# Mutating a nanobody against a Streptomyces DUF6303 protein

The surface covered by the nanobody comprised several β-strands and their adjoining loops on a DUF6303 family protein from an unclassified Streptomyces. It presented exposed aromatic rings, acidic side chains and stretches of accessible backbone.

Target sequence, possibly one domain of the protein: MSGTIRAQLADCGGWHLYVVLPDTGGVWPQLVWPAGASAPTLAERDEALAALGYEIVPGAAWQWCETSDTPDDPSATVWLYASVTVRLVAGVAP

Starting nanobody: QVQLVESGGGLVRPGGSLRLSCAASGSLSNIYAIGWYRQAPGKQRELVARIYLMDRTDYADSVKGRFTISRDNAKNAVYLQMNSLKPEDTAVYYCNARLLSEPGATYWGQGTQVTVSS

In silico complex, binder last:
């Protein structure tokens, strides 16, 4: 086991919440908000994770990160994404 | 990790067309965004066109209406159709991708030269 499971939130042309499962090789558990919608609220993220069978690990919080393709260019696109440690919901069969 | 291989560059006269291809080593369904940047000598690398997982596209103002980005998930490839080429389009064109698993990391191809000259 590689340790922790992460869920991530990013605007991929619409806000996209997904659980990173690199060993599966396929499409990961995910939910997508309509194009143009605001970033999901904390409650909406919790509902989405629950629908996928996951919950945030107690004590964990969403961490936002930013990056740029061309950091020397102040007009360059800034990429924003968030991640959080999650686990399968206890008592729900995998 | 993803590997990106560009092709389709070359020499063309003004007004001509070229089609660039970027082949990815992984499934495009695992790619957050993939696109093209270009860099001319002495200039900063700039975004040309990008396509997101959900098919939203971004274009630089200087290429809108002339360039079209598209993708073929079955072939794990992204294409840049370049029409009405101008001398100012001369540059090395780089494919660039971000993966869903690690959105903070970006991957670059080796580049392909496009030269527009009379």
């Amino acid at each position: 086991m590689s340790g922790t499971i992460r869920a991530q939130l990013a605007d991929c042309g619409g806000w996209h919440l997904y659980v990173v499962l690199p060993d599966t090789g396929g499409v990961w558990p995910q939910l997508v908000w309509p194009a143009g919608a605001s970033a999901p609220t904390l409650a909406e993220r919790d509902e989405a994770l629950a629908a996928l069978g996951y919950e945030i690990v107690p004590g964990a919080a969403w961490q936002w990160c930013e990056t740029s393709d061309t950091p020397d260019d102040p007009s360059a696109t800034v990429w924003l994404y968030a991640s959080v440690t999650v686990r399968l919901v206890a008592g729900v069969a995998p | 990790q993803v590997q990106l291989v560009e092709s389709g560059g070359g020499l063309v006269r003004p007004g001509g067309s070229l089609r660039l291809s970027c082949a990815a080593s992984g499934s495009l369904s695992n790619i957050y965004a993939i696109g093209w940047y270009r860099q001319a000598p002495g200039k900063q690398r700039e975004l040309v066109a990008r396509i997101y997982l959900m098919d939203r596209t971004d274009y630089a103002d200087s290429v809108k209406g002339r360039f079209t980005i598209s993708r073929d998930n079955a072939k794990n490839a992204v294409y840049l159709q370049m029409n009405s080429l101008k001398p100012e389009d001369t540059a090395v064109y780089y494919c660039n991708a971000r993966l869903l698993s690690e959105p903070g990391a970006t991957y670059w191809g080796q580049g392909t030269q496009v030269t527009v000259s009379s």

All structures and binding outcomes were computed, not measured. Numbering runs sequentially along each chain rather than following an antibody scheme. Each trial mutated the best design so far, the incumbent, and was compared with it.

Trial 1. With glutamine in place of Leu100 in the binder's CDR3, predicted affinity fell sharply. Leucine had rested against target Tyr18 while its backbone hydrogen-bonded to Gln8 and Tyr18. The variant could not be placed reliably, suggesting that a polar amide suited this aromatic surface poorly.

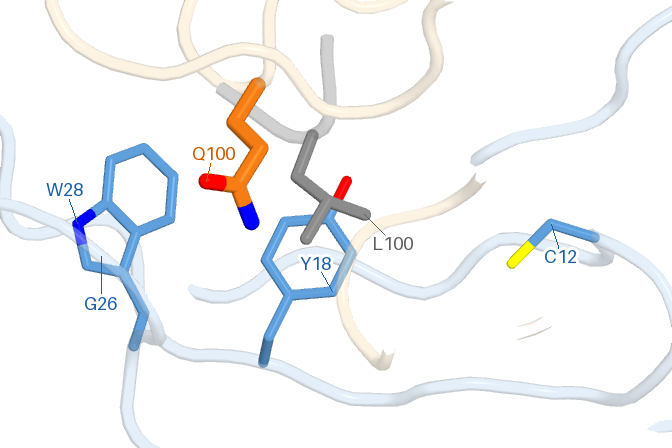
Glutamine in place of Leu100 near target Tyr18 and Trp28, with the old side chain gray, the new one orange and target residues blue. Throughout, dashed lines are the polar contacts of just the one model drawn; a bond that most other predictions lack is treated as absent in the text.

Trial 2. Arginine in place of Gly104 in CDR3, set against the incumbent, had the advantage in predicted binding. Glycine had only grazed target Thr67 and Tyr81. Arginine lay against both and hydrogen-bonded to Tyr81, as binder Glu102 now also did. A long side chain with a polar tip apparently filled unused space, and this variant became the incumbent.

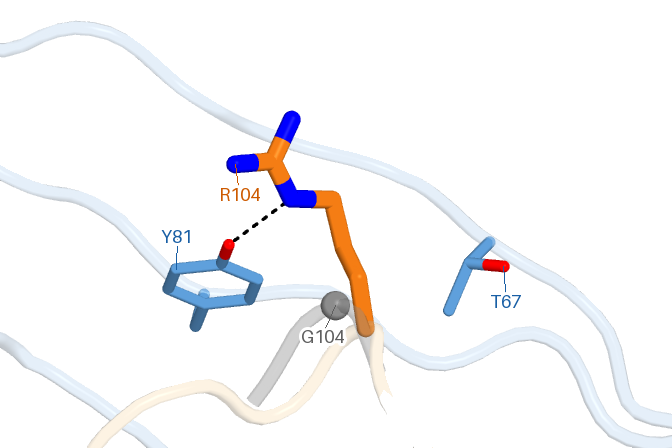
Arginine in place of Gly104, beside target Thr67 and Tyr81.

Trial 3. Introduced into this binder, aspartate in place of Pro103 in CDR3 was a large setback for predicted binding. Proline had lain against target Tyr81, whereas the variant had no dependable binding pose. The proline ring probably supplied both nonpolar contact and loop rigidity.

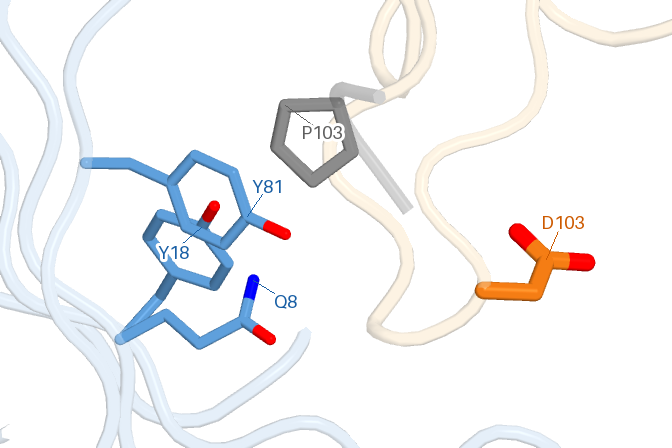
Aspartate in place of Pro103, overlaid on the earlier pose near target Gln8, Tyr18 and Tyr81.

Trial 4. With glycine in place of Arg104 and proline in place of Ala105, predicted affinity dropped steeply. The first mutation removed the side chain that reached target Thr67 and Tyr81, and the second constrained a CDR3 position with no steady contact. No credible complex emerged. Since the starting design had docked with Gly104, proline may have contributed.

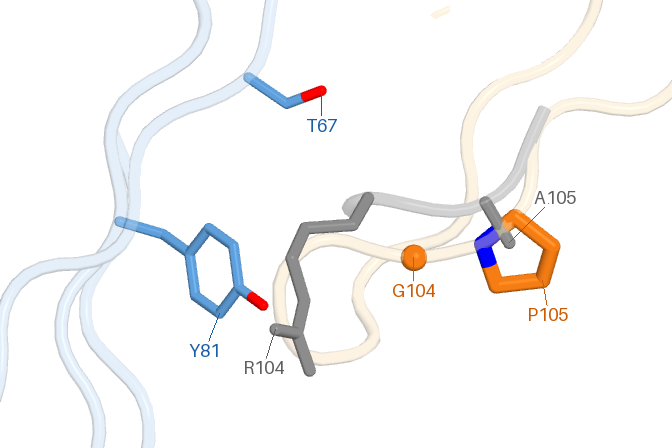
Glycine and proline in place of Arg104 and Ala105, overlaid on the earlier pose near target Thr67 and Tyr81.

Trial 5. Phenylalanine in place of Tyr32 (CDR1), alanine in place of Leu53 (CDR2) and glycine in place of Arg104 left the incumbent far ahead in predicted binding. Tyr32 had touched target Ala10, Asp11, Cys12 and Trp79, and Leu53 had touched His16. All three side chains shrank, and the pose became uncertain, so their effects could not be separated.

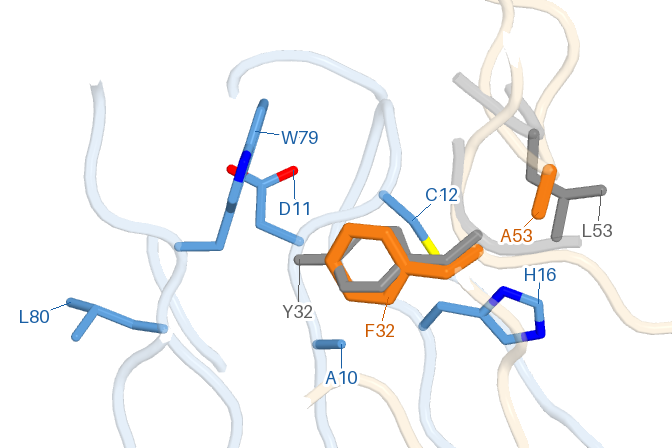
Phenylalanine and alanine in place of Tyr32 and Leu53, near target Asp11, Cys12, His16 and Trp79.

Trial 6. Introducing arginine in place of Tyr32, phenylalanine in place of Arg98 and leucine in place of Glu102 was a severe setback for modelled binding. The mutations removed a ring beside target Trp79, the CDR3 salt bridge to Asp69 and a hydrogen bond to Tyr81, respectively. Without a trustworthy pose, none could be singled out.

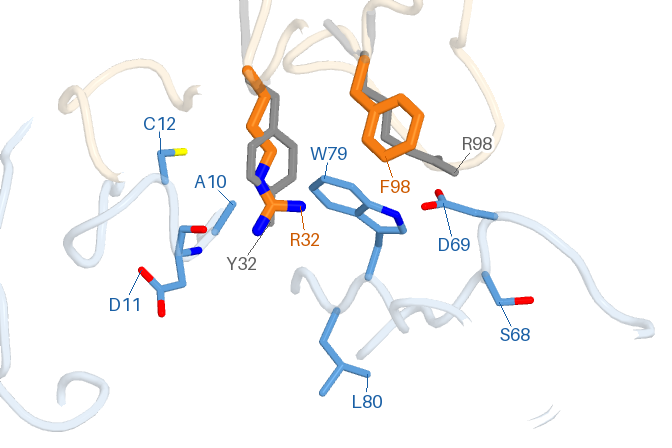
Arginine and phenylalanine in place of Tyr32 and Arg98, overlaid on the earlier pose near target Asp11, Asp69 and Trp79.

Trial 7. With lysine in place of Tyr52, tyrosine in place of Arg56 and lysine in place of Arg104, expected affinity fell greatly. In CDR2, Tyr52 had covered target Cys12 and Trp79, and Arg56 had met Gly13. The variant found no convincing orientation. A charge replacing a ring on that nonpolar patch was one plausible cause.

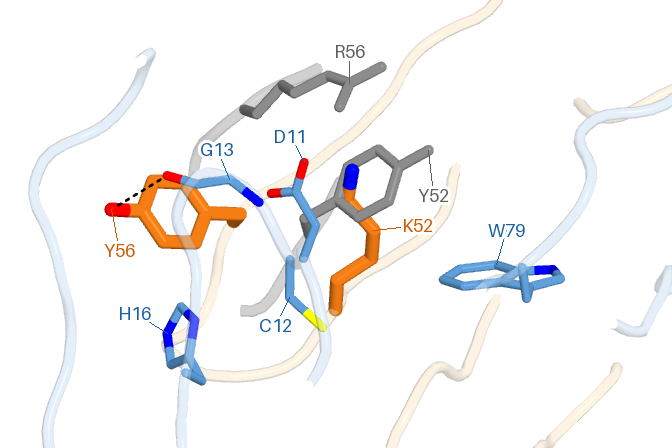
Lysine and tyrosine in place of Tyr52 and Arg56, near target Cys12, Gly13 and Trp79.

Trial 8. Asparagine in place of Met54 in CDR2, compared with the incumbent, was at a disadvantage in predicted binding. Methionine had touched target Cys12, Gly13 and Val32 and made a backbone-to-backbone hydrogen bond with Cys12. Asparagine engaged only Gly13, and its new hydrogen bond to that backbone apparently did not compensate.

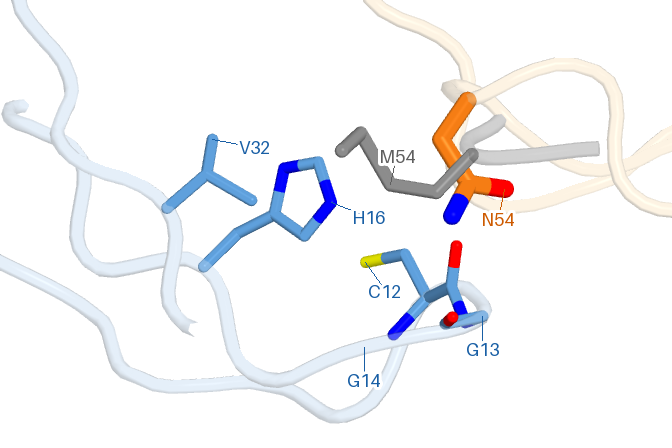
Asparagine in place of Met54, near target Cys12, Gly13 and Val32.

Trial 9. Introduced together, threonine in place of Asn30 (CDR1), glutamine in place of Ser101 and leucine in place of Pro103 were a major setback for computed binding. Asn30 and Ser101 had flanked target Trp28, and Pro103 had met Tyr81. The complex could not be modelled with confidence, and loss of the proline was again a possible reason.

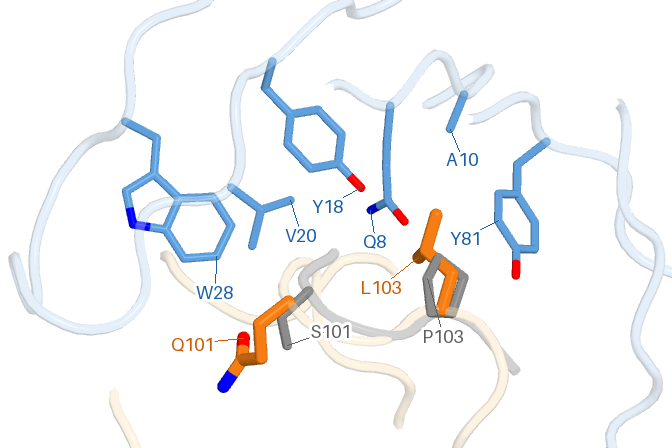
Glutamine and leucine in place of Ser101 and Pro103, near target Tyr18, Trp28 and Tyr81.

Trial 10. With phenylalanine alone in place of Tyr32, predicted affinity fell sharply. The ring kept its packing partners, but without the hydroxyl the hydrogen bond to the backbone of target Asp11 vanished. Binder Glu102 also lost its bond to Tyr81, while Tyr52 gained contact with Gly13. The hydroxyl seemed important in this setting.

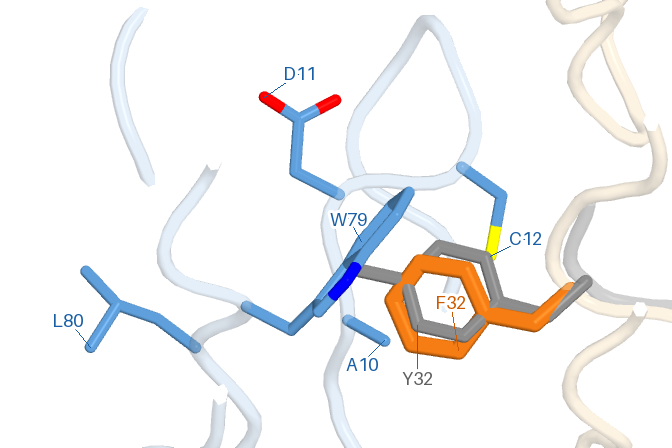
Phenylalanine in place of Tyr32, near target Ala10, Asp11, Cys12 and Trp79.

Trial 11. Arginine in place of both Tyr32 and Ser101, with valine in place of Pro103, gave the incumbent a wide advantage in predicted binding. The original residues had met target Trp79, Trp28 and Tyr81, respectively. No reliable pose remained to show whether the bulky charges or a loosened loop mattered more.

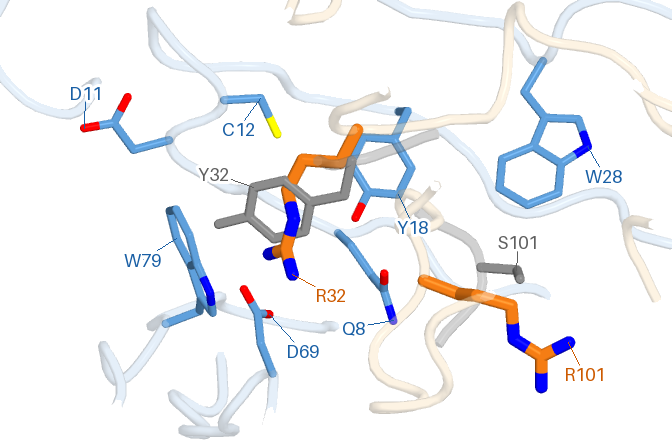
Arginine in place of Tyr32 and Ser101, near target Asp11, Trp28 and Trp79.

Trial 12. Introduced into the incumbent, serine in place of Asn30, methionine in place of Tyr32 and proline in place of Leu100 were a setback for predicted binding. Ser30 lost target Trp28, and Met32 retained only Cys12, perhaps for want of a flat ring. Pro100 preserved leucine's contacts and added Trp28. Elsewhere, CDR2 gained contacts, while Glu102 let go of target Tyr81 and Arg104 of Thr67.

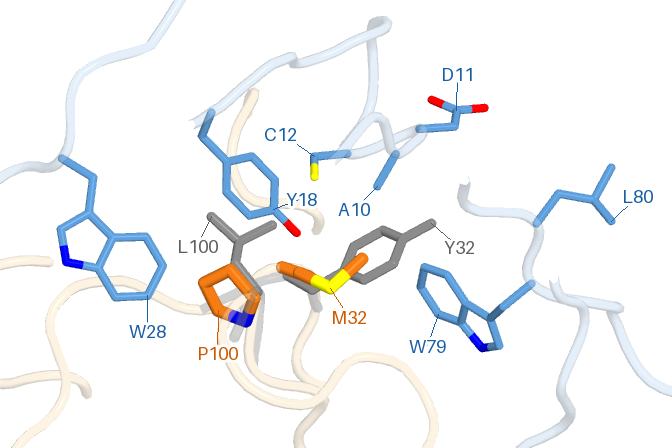
Methionine and proline in place of Tyr32 and Leu100, near target Cys12, Tyr18, Trp28 and Trp79.

Trial 13. With phenylalanine in place of Tyr32, alanine in place of Leu53 and asparagine in place of Met54, predicted affinity rose. Phe32 lost target Asp11, but Ala53 took over the backbone hydrogen bond to Cys12, and Asn54 bonded to the Gly13 backbone and touched His16. Binder Ser29 reached target Gly26, and Asn30 bonded to the Trp28 backbone, although Arg98 lost its salt bridge and Ala33 left Trp79. Phe32 and Asn54 had each lost alone, so the gain probably reflected a joint resettling of the loops. All three mutations were carried forward.

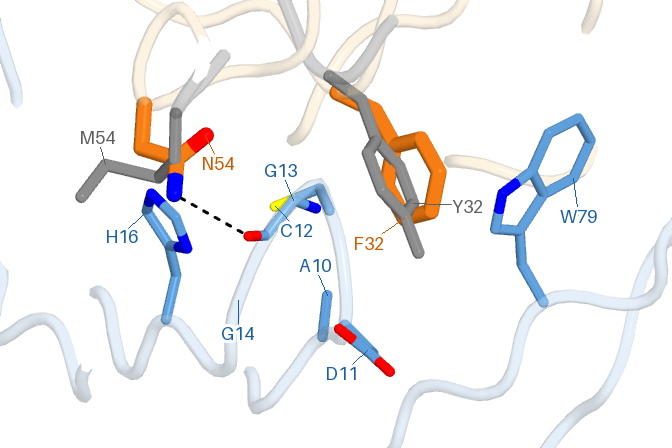
Phenylalanine and asparagine in place of Tyr32 and Met54, near target Asp11, Cys12, Gly13 and His16.

Trial 14. Serine in place of Asn54 with lysine in place of Arg56 held the advantage over the incumbent in modelled binding. Ser54 hydrogen-bonded to the backbone of target Cys12 as well as Gly13, while Lys56 kept arginine's contact with Gly13. Binder Tyr52 gained a hydrogen bond to Trp79. The shorter serine may have fitted this loop more closely, though neither mutation was tested alone. Both entered the incumbent.

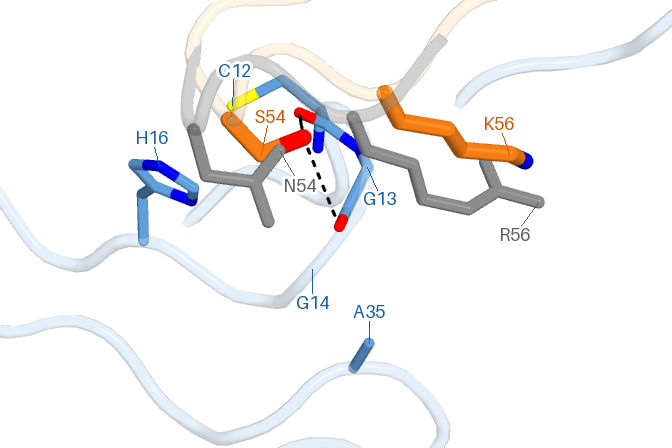
Serine and lysine in place of Asn54 and Arg56, near target Cys12, Gly13 and His16.

Trial 15. Introducing leucine in place of Phe32, glycine in place of Ser54 and methionine in place of Glu102 was a large setback for predicted binding. Leu32 no longer reached target Ala10 or Asp11, Gly54 kept only its backbone bond to Cys12, and Met102 lost Tyr81. Hydrogen bonds to target Arg6, Thr67 and Trp79 also disappeared, apparently outweighing the restored Arg98 salt bridge.

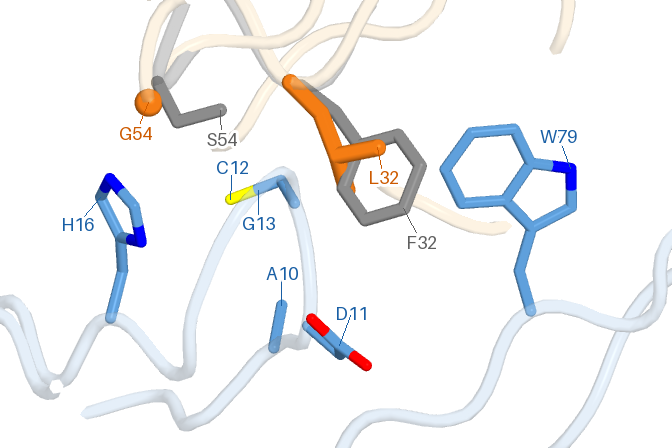
Leucine and glycine in place of Phe32 and Ser54, near target Ala10, Cys12, Gly13 and Trp79.

Trial 16. With arginine in place of Asn30, leucine in place of Ser54 and glycine in place of Arg104, expected affinity dropped steeply. Each loop gave up a hydrogen-bonding side chain, facing the target at Gly26 and Trp28, Cys12 and Gly13, and Tyr81, respectively. The resulting pose was too uncertain to interpret.

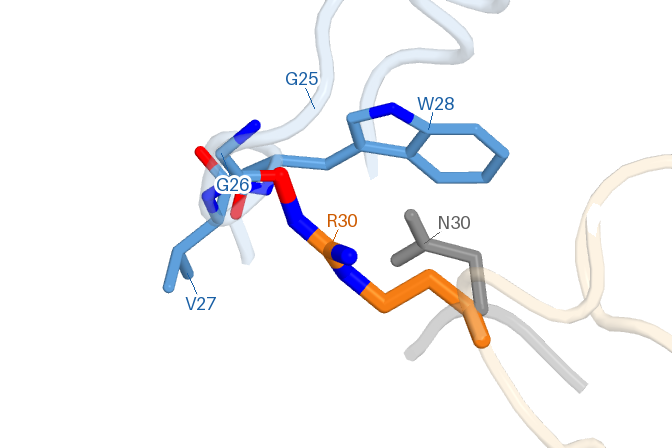
Arginine in place of Asn30, near target Gly26, Val27 and Trp28.

Trial 17. Isoleucine in place of Asn30 with methionine in place of Leu100 left the incumbent far ahead in predicted binding. Met100 reproduced leucine's contacts, while Ile30 touched target Gly26 and Trp28 without hydrogen-bonding to their backbone. Binder Tyr52 lost its bond to Trp79 and Ala53 left Cys12, although the Arg98 salt bridge returned. The missing hydrogen bonds were a plausible cause.

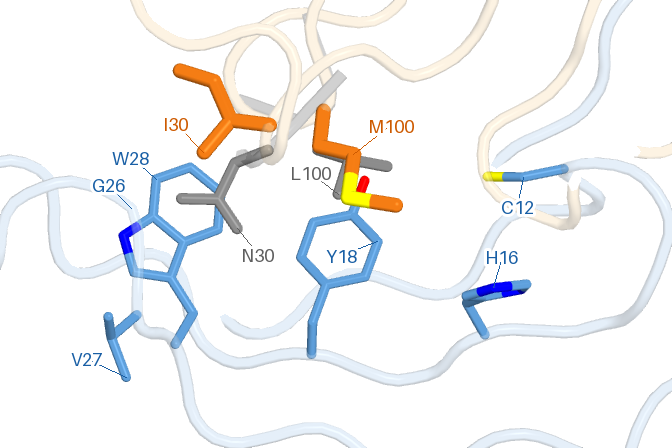
Isoleucine and methionine in place of Asn30 and Leu100, near target Tyr18, Gly26 and Trp28.

The best design came from trial 14 and carried Phe32, Ala53, Ser54, Lys56 and Arg104. It had a confidently modelled interface and far better predicted binding than the start.

Final nanobody: QVQLVESGGGLVRPGGSLRLSCAASGSLSNIFAIGWYRQAPGKQRELVARIYASDKTDYADSVKGRFTISRDNAKNAVYLQMNSLKPEDTAVYYCNARLLSEPRATYWGQGTQVTVSS

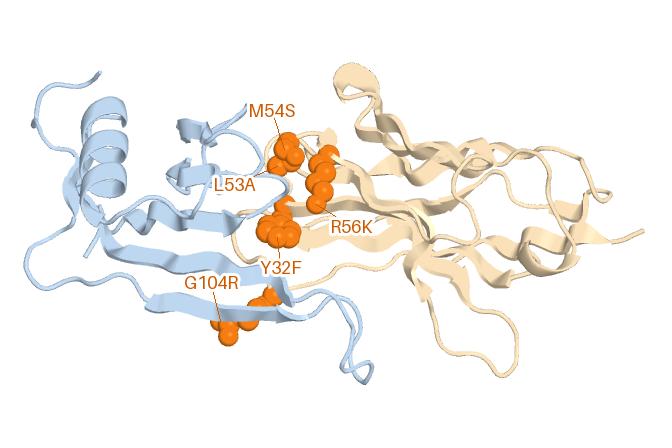
The final complex, with the target pale blue, the binder pale orange and side chains that differ from the start as orange spheres.

Overall, the predictions favored covering the target's aromatic residues: binder rings at 32 and 52 against Trp79, Leu100 against Tyr18, and Pro103 against Tyr81. They also favored polar partners around those patches, with Arg104 and Glu102 bonding to target Tyr81, Asn30 to the backbone of Gly26 and Trp28, and small Ser54, beside Ala53, to that of Cys12 and Gly13. Binder Tyr37 and Arg50 held target Asp69, whereas a second salt bridge from Arg98 appeared dispensable.

The predictions argued against glutamine at binder position 100, aspartate at 103 and, on evidence from combined mutations only, nonaromatic residues at 32 or nonpolar replacements for Asn30 and Ser54. Phenylalanine at 32 was favored only alongside changes at both 53 and 54, so these positions are best evaluated together.